# Reading a nanobody's interface with phosphoheptose isomerase

The starting design is a nanobody that sits against helices and neighbouring loops of a bacterial phosphoheptose isomerase.

Target: MKQIITQSLKDAQKALDSFLADPETVSTIAEIAESICESFLSKGKVIIFGNGGSMCDAMHFAEELTGRFRQDRPALPAIAISDPSHITCVANDFGFNEIFARAVNAYAAPQDMVIGISTSGNSANIIRGIEEAQKIGCKTFALLGQSGGKLKDVCDFEIIAPGETSDRIQEIHMIILHILVQSIEHNLFYKEENPPVIV

Starting design: QVQLQESGGGLVQPGGSLRLSCAASGLTSKFNLMSWYRQAPGKERELVATTSLLSGSTQYADSVKGRFTISRDNAKNTVSLQMNSLKPEDTAVYYCNLPRYANGALRDYWGQGTQVTVSS

Structure prediction before any mutation:
């Protein structure tokens, strides 16, 4: 039992070390944060979606924007596609592959940032959601893992997080998402007389 | 107390060039997005070009791509719009814009506008 726990901690550490070793990591995250800031300042919003644990991550990211993270600041417009009534209706009537694309069609506008989260990069409903956002003219960001799958090189922005398993990849995804919120708050609201709030 | 001051408008013949300038003061945020808009008589104000003062990224309306260039001088907090190959359709009042969160809401700050007239 203790050997499994220790190895799990080491696997998580290894994934993070691999992520930090990529020389593009910091500049890529900064560019994405700036693009999201541009969306907000252009009266746009974030629309974010994922399956399973990645839906939880999408919801977590959206609430850090509509609520707050470290800065006391106005709400920022973000939507995670997560309403079970919508998902069951669309899955039943149009197919499970359409659950995100139909919400993107209903809510997205060209000034929005649309974020798809897929540890494999091969989830058909994530691909369809991204395709619909591109058709509308949104900026797109894919948060991926493994090889990046079918979504590799598709979006305006991408990060392929390291990790041998979906759970390790998702831990890196959440680190990225928290850093994005921190960076957005810093870019839009930080002043020397308004220090960060620890929540 | 963001303040924006445009300059450089005037009368020019078709095919001519003008350079607009916008000086900003009171900038306190790390990320500032500055834009040029224009409004022709009887029309809605429309976006022309945008730049980030932080990264220097730019975006342009399709109607001006290849003819207009937006640039920044961060030392002076100024943004310029170089307008080449001007057409009568470019005739409008040109406004400098900076959106910013203030008093709990997203607010647009505008300059006074500068008239550009393209006519033979």

Numbering runs sequentially along each chain, with no antibody scheme. The binder's F31 and L33 in CDR1, and P99, Y101 and L106 in CDR3, gather around target L41. The CDR1 backbone hydrogen-bonds to target N187, Q59 in CDR2 hydrogen-bonds to target E38, and binder D108 forms a salt bridge with target K43.

Every structure and binding effect here comes from computation, not experiment. Each change is made to the template, the best binder so far.

## The loops around target L41

Is P99S+Y101F a favourable change?

Result: No, it is predicted to be strongly unfavourable. In the template, P99 rests on target L41, and Y101 lies against target L41, P74, L76 and F189. Serine loosens the backbone and phenylalanine lacks the hydroxyl, but this design cannot be placed reliably, and neither change can be singled out.

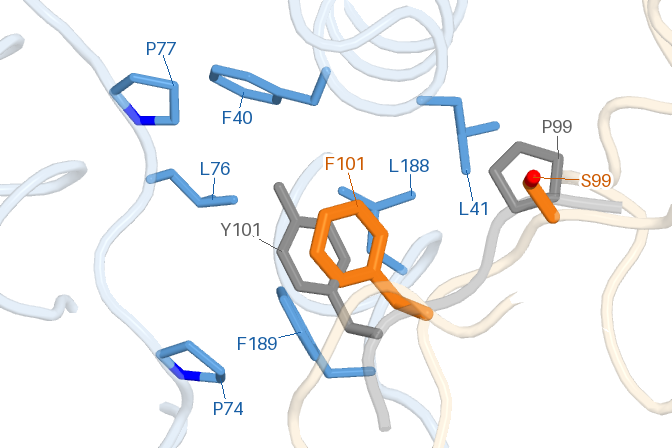
P99S+Y101F near target L41, P74, L76 and F189, with old side chains gray, new ones orange and target residues blue. These views use one predicted model apiece and draw its polar contacts as dashes; the text goes by what most predictions agree on, which may be fewer bonds.

Does L33R make for a weaker binder?

Result: Yes, a far weaker one in the prediction. L33 lies against target E38 and L41, and with arginine no dependable binding mode emerges. Although arginine might pair with the glutamate, a long, charged side chain probably fits poorly beside the leucine.

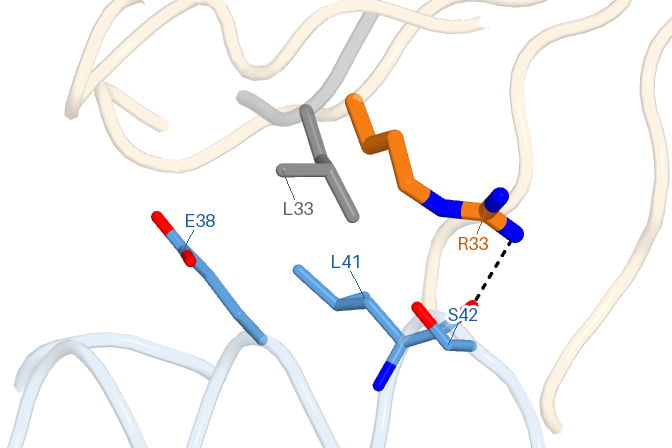
L33R beside target E38, L41 and S42.

What happens to binding with F31W+Y101D?

Result: Predicted binding falls sharply. F31 normally nestles among target E34, C37, E38, L41 and N187, but this design's placement is uncertain. Tryptophan may crowd that site, while aspartate brings charge to the nonpolar patch under Y101. Either could be responsible.

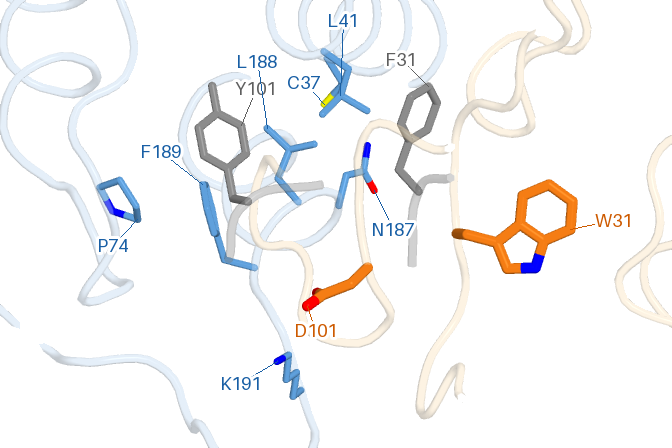
F31W+Y101D laid onto the template's pose, near target C37, L41, P74, N187 and F189.

## CDR2 and the flanks of the target helix

Does S55L+D108E improve affinity?

Result: No, computed affinity drops steeply. Leucine presses on target E34, which serine only grazed, and glutamate keeps the salt bridge to target K43. Meanwhile, binder K30 loses its backbone hydrogen bond and packing with target N187, suggesting that the pair disturbs how CDR1 sits.

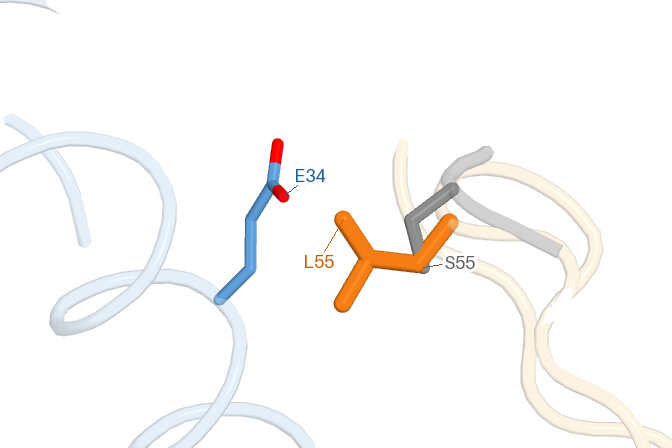
S55L beside target E34.

Would you call F31H+L106V favourable?

Result: No, the model finds it highly unfavourable. Both original residues touch target L41, and L106 also reaches target K43. There is no trustworthy new structure, but a smaller, polar ring and a shorter branch would plausibly cover that leucine less well.

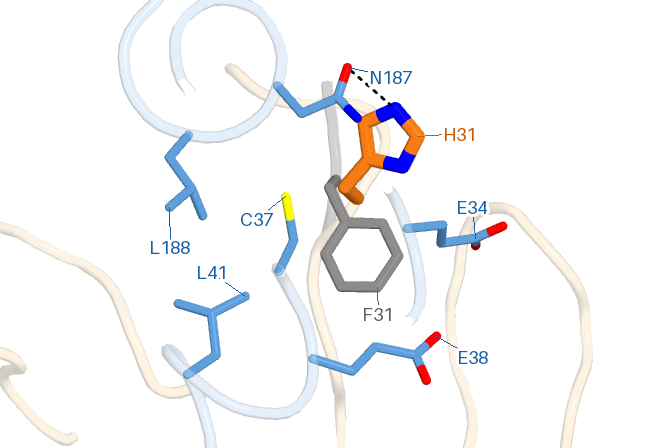
F31H among target E34, C37, E38, L41 and N187.

Is the binder weaker with L54F?

Result: Not weaker, just about equivalent in the prediction, so the template stays. Phenylalanine keeps leucine's contact with target E34 and adds target E38, to which binder S52 and S55 now hydrogen-bond. However, binder K30 lets go of target H186 and N187, so gains and losses may cancel.

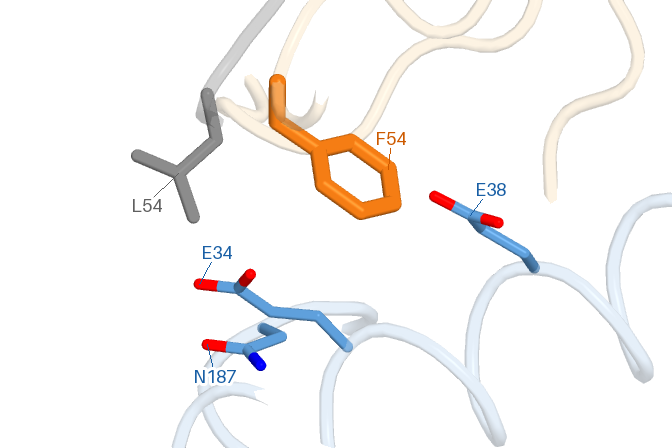
L54F with target E34, E38 and N187.

## The CDR3 tip beside target P74

Where does binding go with G104S?

Result: Modelled binding decreases. Glycine and serine both merely brush target P74, so the contacts offer no explanation. The loop may need a backbone shape that glycine adopts most easily.

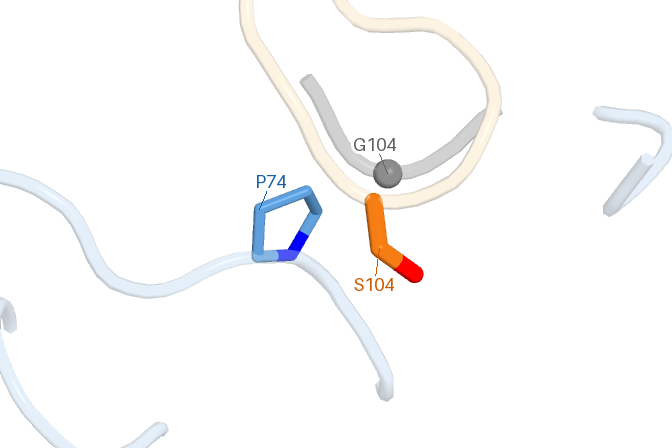
G104S next to target P74.

Can G104W+D108Y raise affinity?

Result: No, expected affinity drops. Tryptophan spreads over target D72, R73 and P74, far more surface than glycine reached, while tyrosine leans on target K43 in place of the salt bridge. The cost could lie in losing the glycine, the charge pair or both.

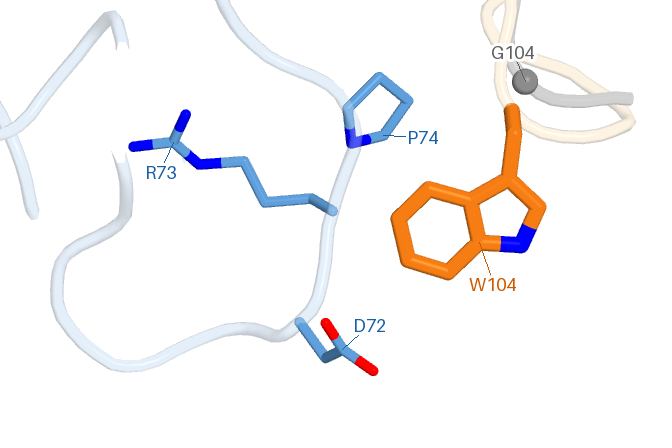
G104W with target D72, R73 and P74.

## CDR1 and CDR2 near target N187 and E34

Does S29A+K30R favour binding?

Result: Yes, it is predicted to be favourable, and this design becomes the template. Serine skimmed target N187 and L188, and alanine extends that light contact through target K191. Arginine gives up lysine's packing on target H186 and Y190 but keeps the backbone bond to target N187, adding another hydrogen bond there and a backbone bond to target Y190. Binder R100 also no longer sits near target K191. Better pairing with this helix end is a plausible cause, though the two changes share the credit.

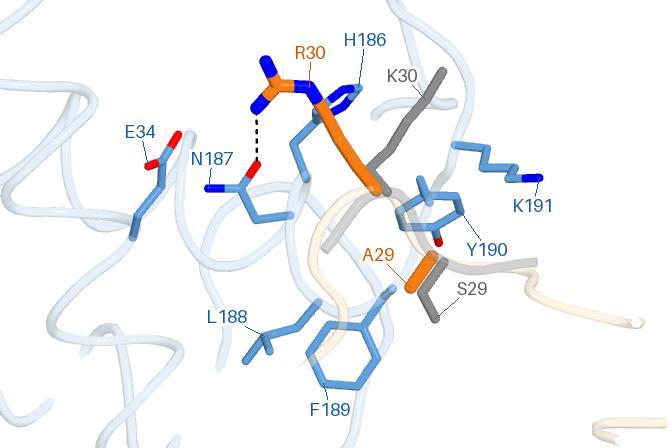
S29A+K30R along target H186 to K191.

Will S55T weaken the binder?

Result: Yes, it is computed to be weaker. Threonine settles against target E34, which serine hardly reached, and binder L54 loses its own contact there. Binder R30 gains packing on target H186, but the extra methyl may crowd CDR2.

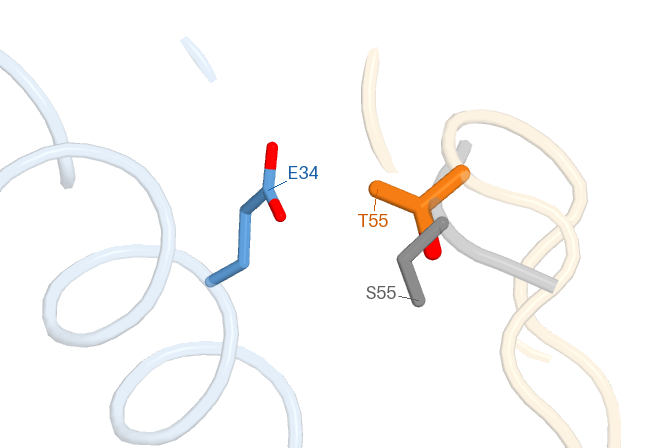
S55T beside target E34.

What does S52N do to binding?

Result: Predicted binding stays roughly put, and the change is not kept. Neither serine nor asparagine holds a lasting contact, which may explain the tolerance. Binder Y101 picks up target F40 without evident benefit.

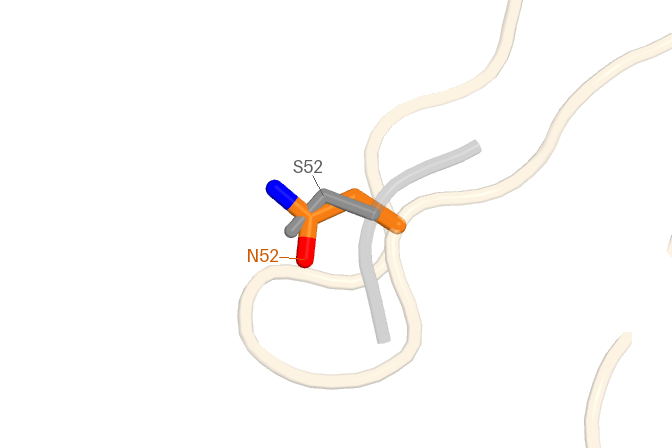
S52N, with no target residue near enough to draw.

## CDR3 and its surroundings

Is affinity improved by Y101G?

Result: No, modelled affinity plunges. Glycine removes the ring that covered target L41, P74, L76 and F189, and the binder no longer docks convincingly. Because this change comes alone, it points directly to the tyrosine, probably as a hydrophobic anchor.

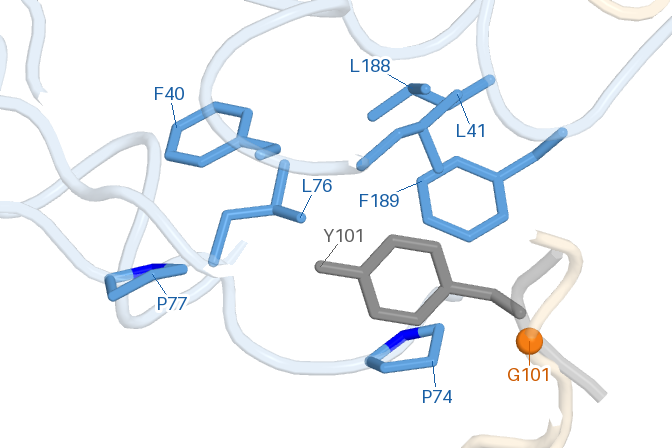
Y101G laid onto the template's pose, near target L41, P74, L76 and F189.

Is S55T+N103S a favourable pair?

Result: No, it is unfavourable in the prediction. Threonine again presses on target E34, while position 103 makes no stable contact before or after. Binder T28 gains packing on target K191, and binder R30 trades a hydrogen bond with target N187 for bonding and packing with target H186. S55T is the likelier cause, given its effect alone.

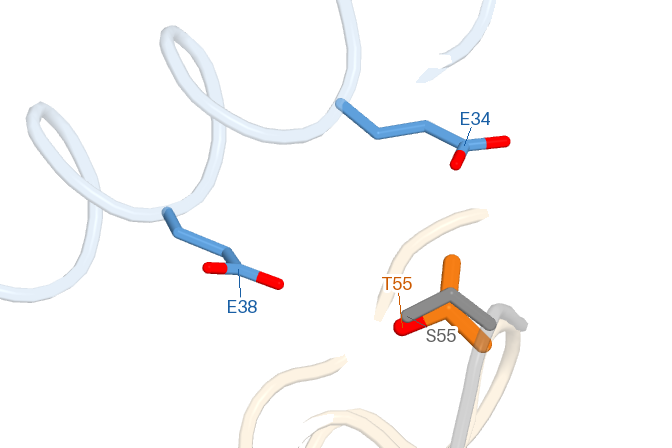
S55T with target E34 and E38.

Does P99K+A105G leave the binder weaker?

Result: No, it is predicted to be about equivalent, and the template stands. Lysine lies against target K43 where proline touched target L41, and position 105 remains without steady contact. Binder Y101 exchanges target L41 and P74 for F40 and P77, and binder D108 loses its salt bridge. CDR3 appears to have another workable arrangement.

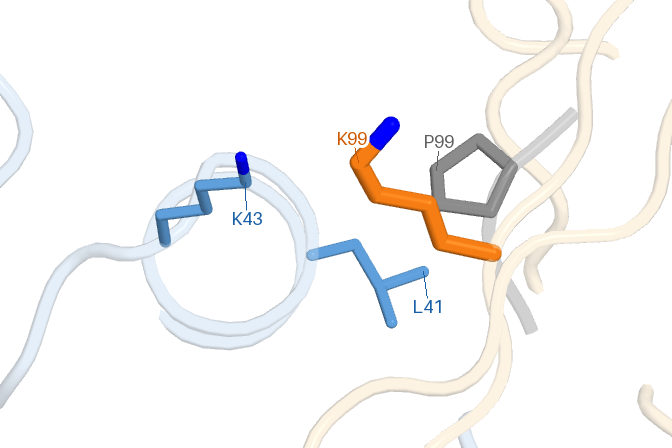
P99K near target L41 and K43.

How does binding respond to R100Q?

Result: Computed binding increases, and this design becomes the template. Neither residue holds a steady target contact, so the contacts do not explain the gain. Arginine sat near target K191 in the starting design, and removing its charge might ease some remaining longer-range repulsion.

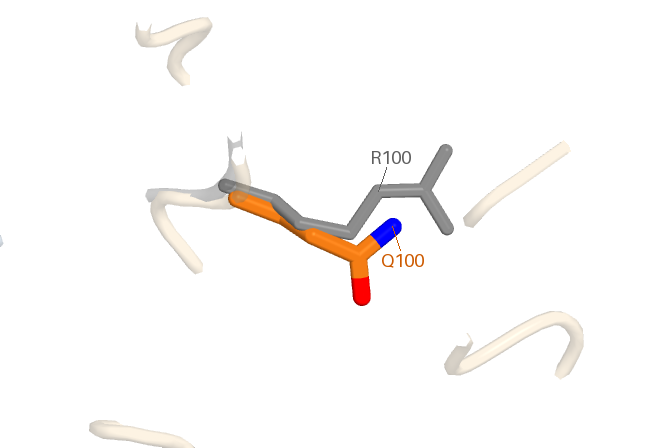
R100Q, with no target residue close enough to show.

Does Y101W+G104I bring higher affinity?

Result: No, predicted affinity falls. Tryptophan keeps all of tyrosine's partners and adds target F40 and L188, while isoleucine, like glycine, only grazes target P74. Losing the glycine would fit the other results at position 104, but tryptophan's own effect is unknown.

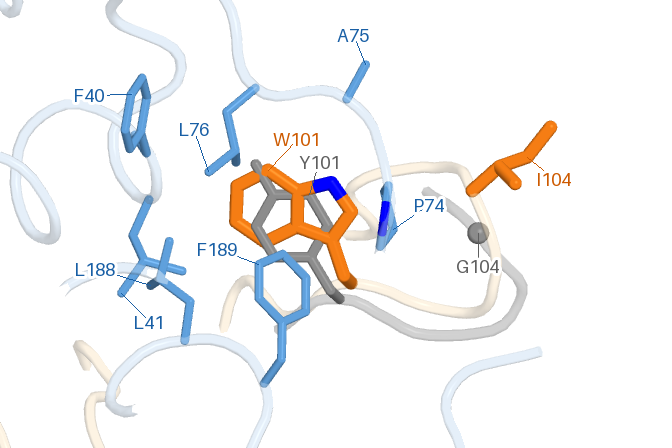
Y101W+G104I among target F40, L41, P74, L76, L188 and F189.

## The interface as a whole

The best design carries S29A+K30R+R100Q and is predicted to bind far better than the start, with a confidently modelled interface.

Final design: QVQLQESGGGLVQPGGSLRLSCAASGLTARFNLMSWYRQAPGKERELVATTSLLSGSTQYADSVKGRFTISRDNAKNTVSLQMNSLKPEDTAVYYCNLPQYANGALRDYWGQGTQVTVSS

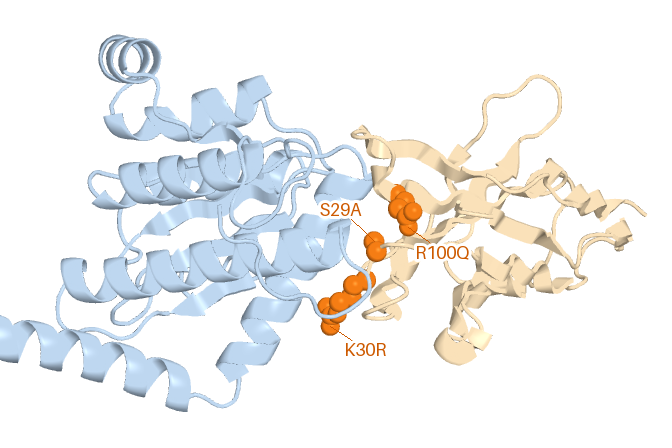
The final complex, with the target pale blue, the binder pale orange and side chains that differ from the start as orange spheres.

The predictions favour a binder that covers target L41 and its neighbours with nonpolar side chains: aromatic F31 and Y101, supported by L33 and L106. The evidence is clearest for L33 and Y101, each changed alone. They also favour A29 with R30, where the CDR1 backbone pairs with target N187 and Y190, and neutral glutamine over arginine at position 100. Binder Q59 and D108 supply polar contacts to target E38 and K43, though that salt bridge seems dispensable when CDR3 rearranges.

The same predictions argue against putting charge at binder position 33, stripping the ring from 101, enlarging S55 or replacing G104. Several designs touch more of the target without gaining predicted affinity, so extra contact alone is a poor reason to add bulk.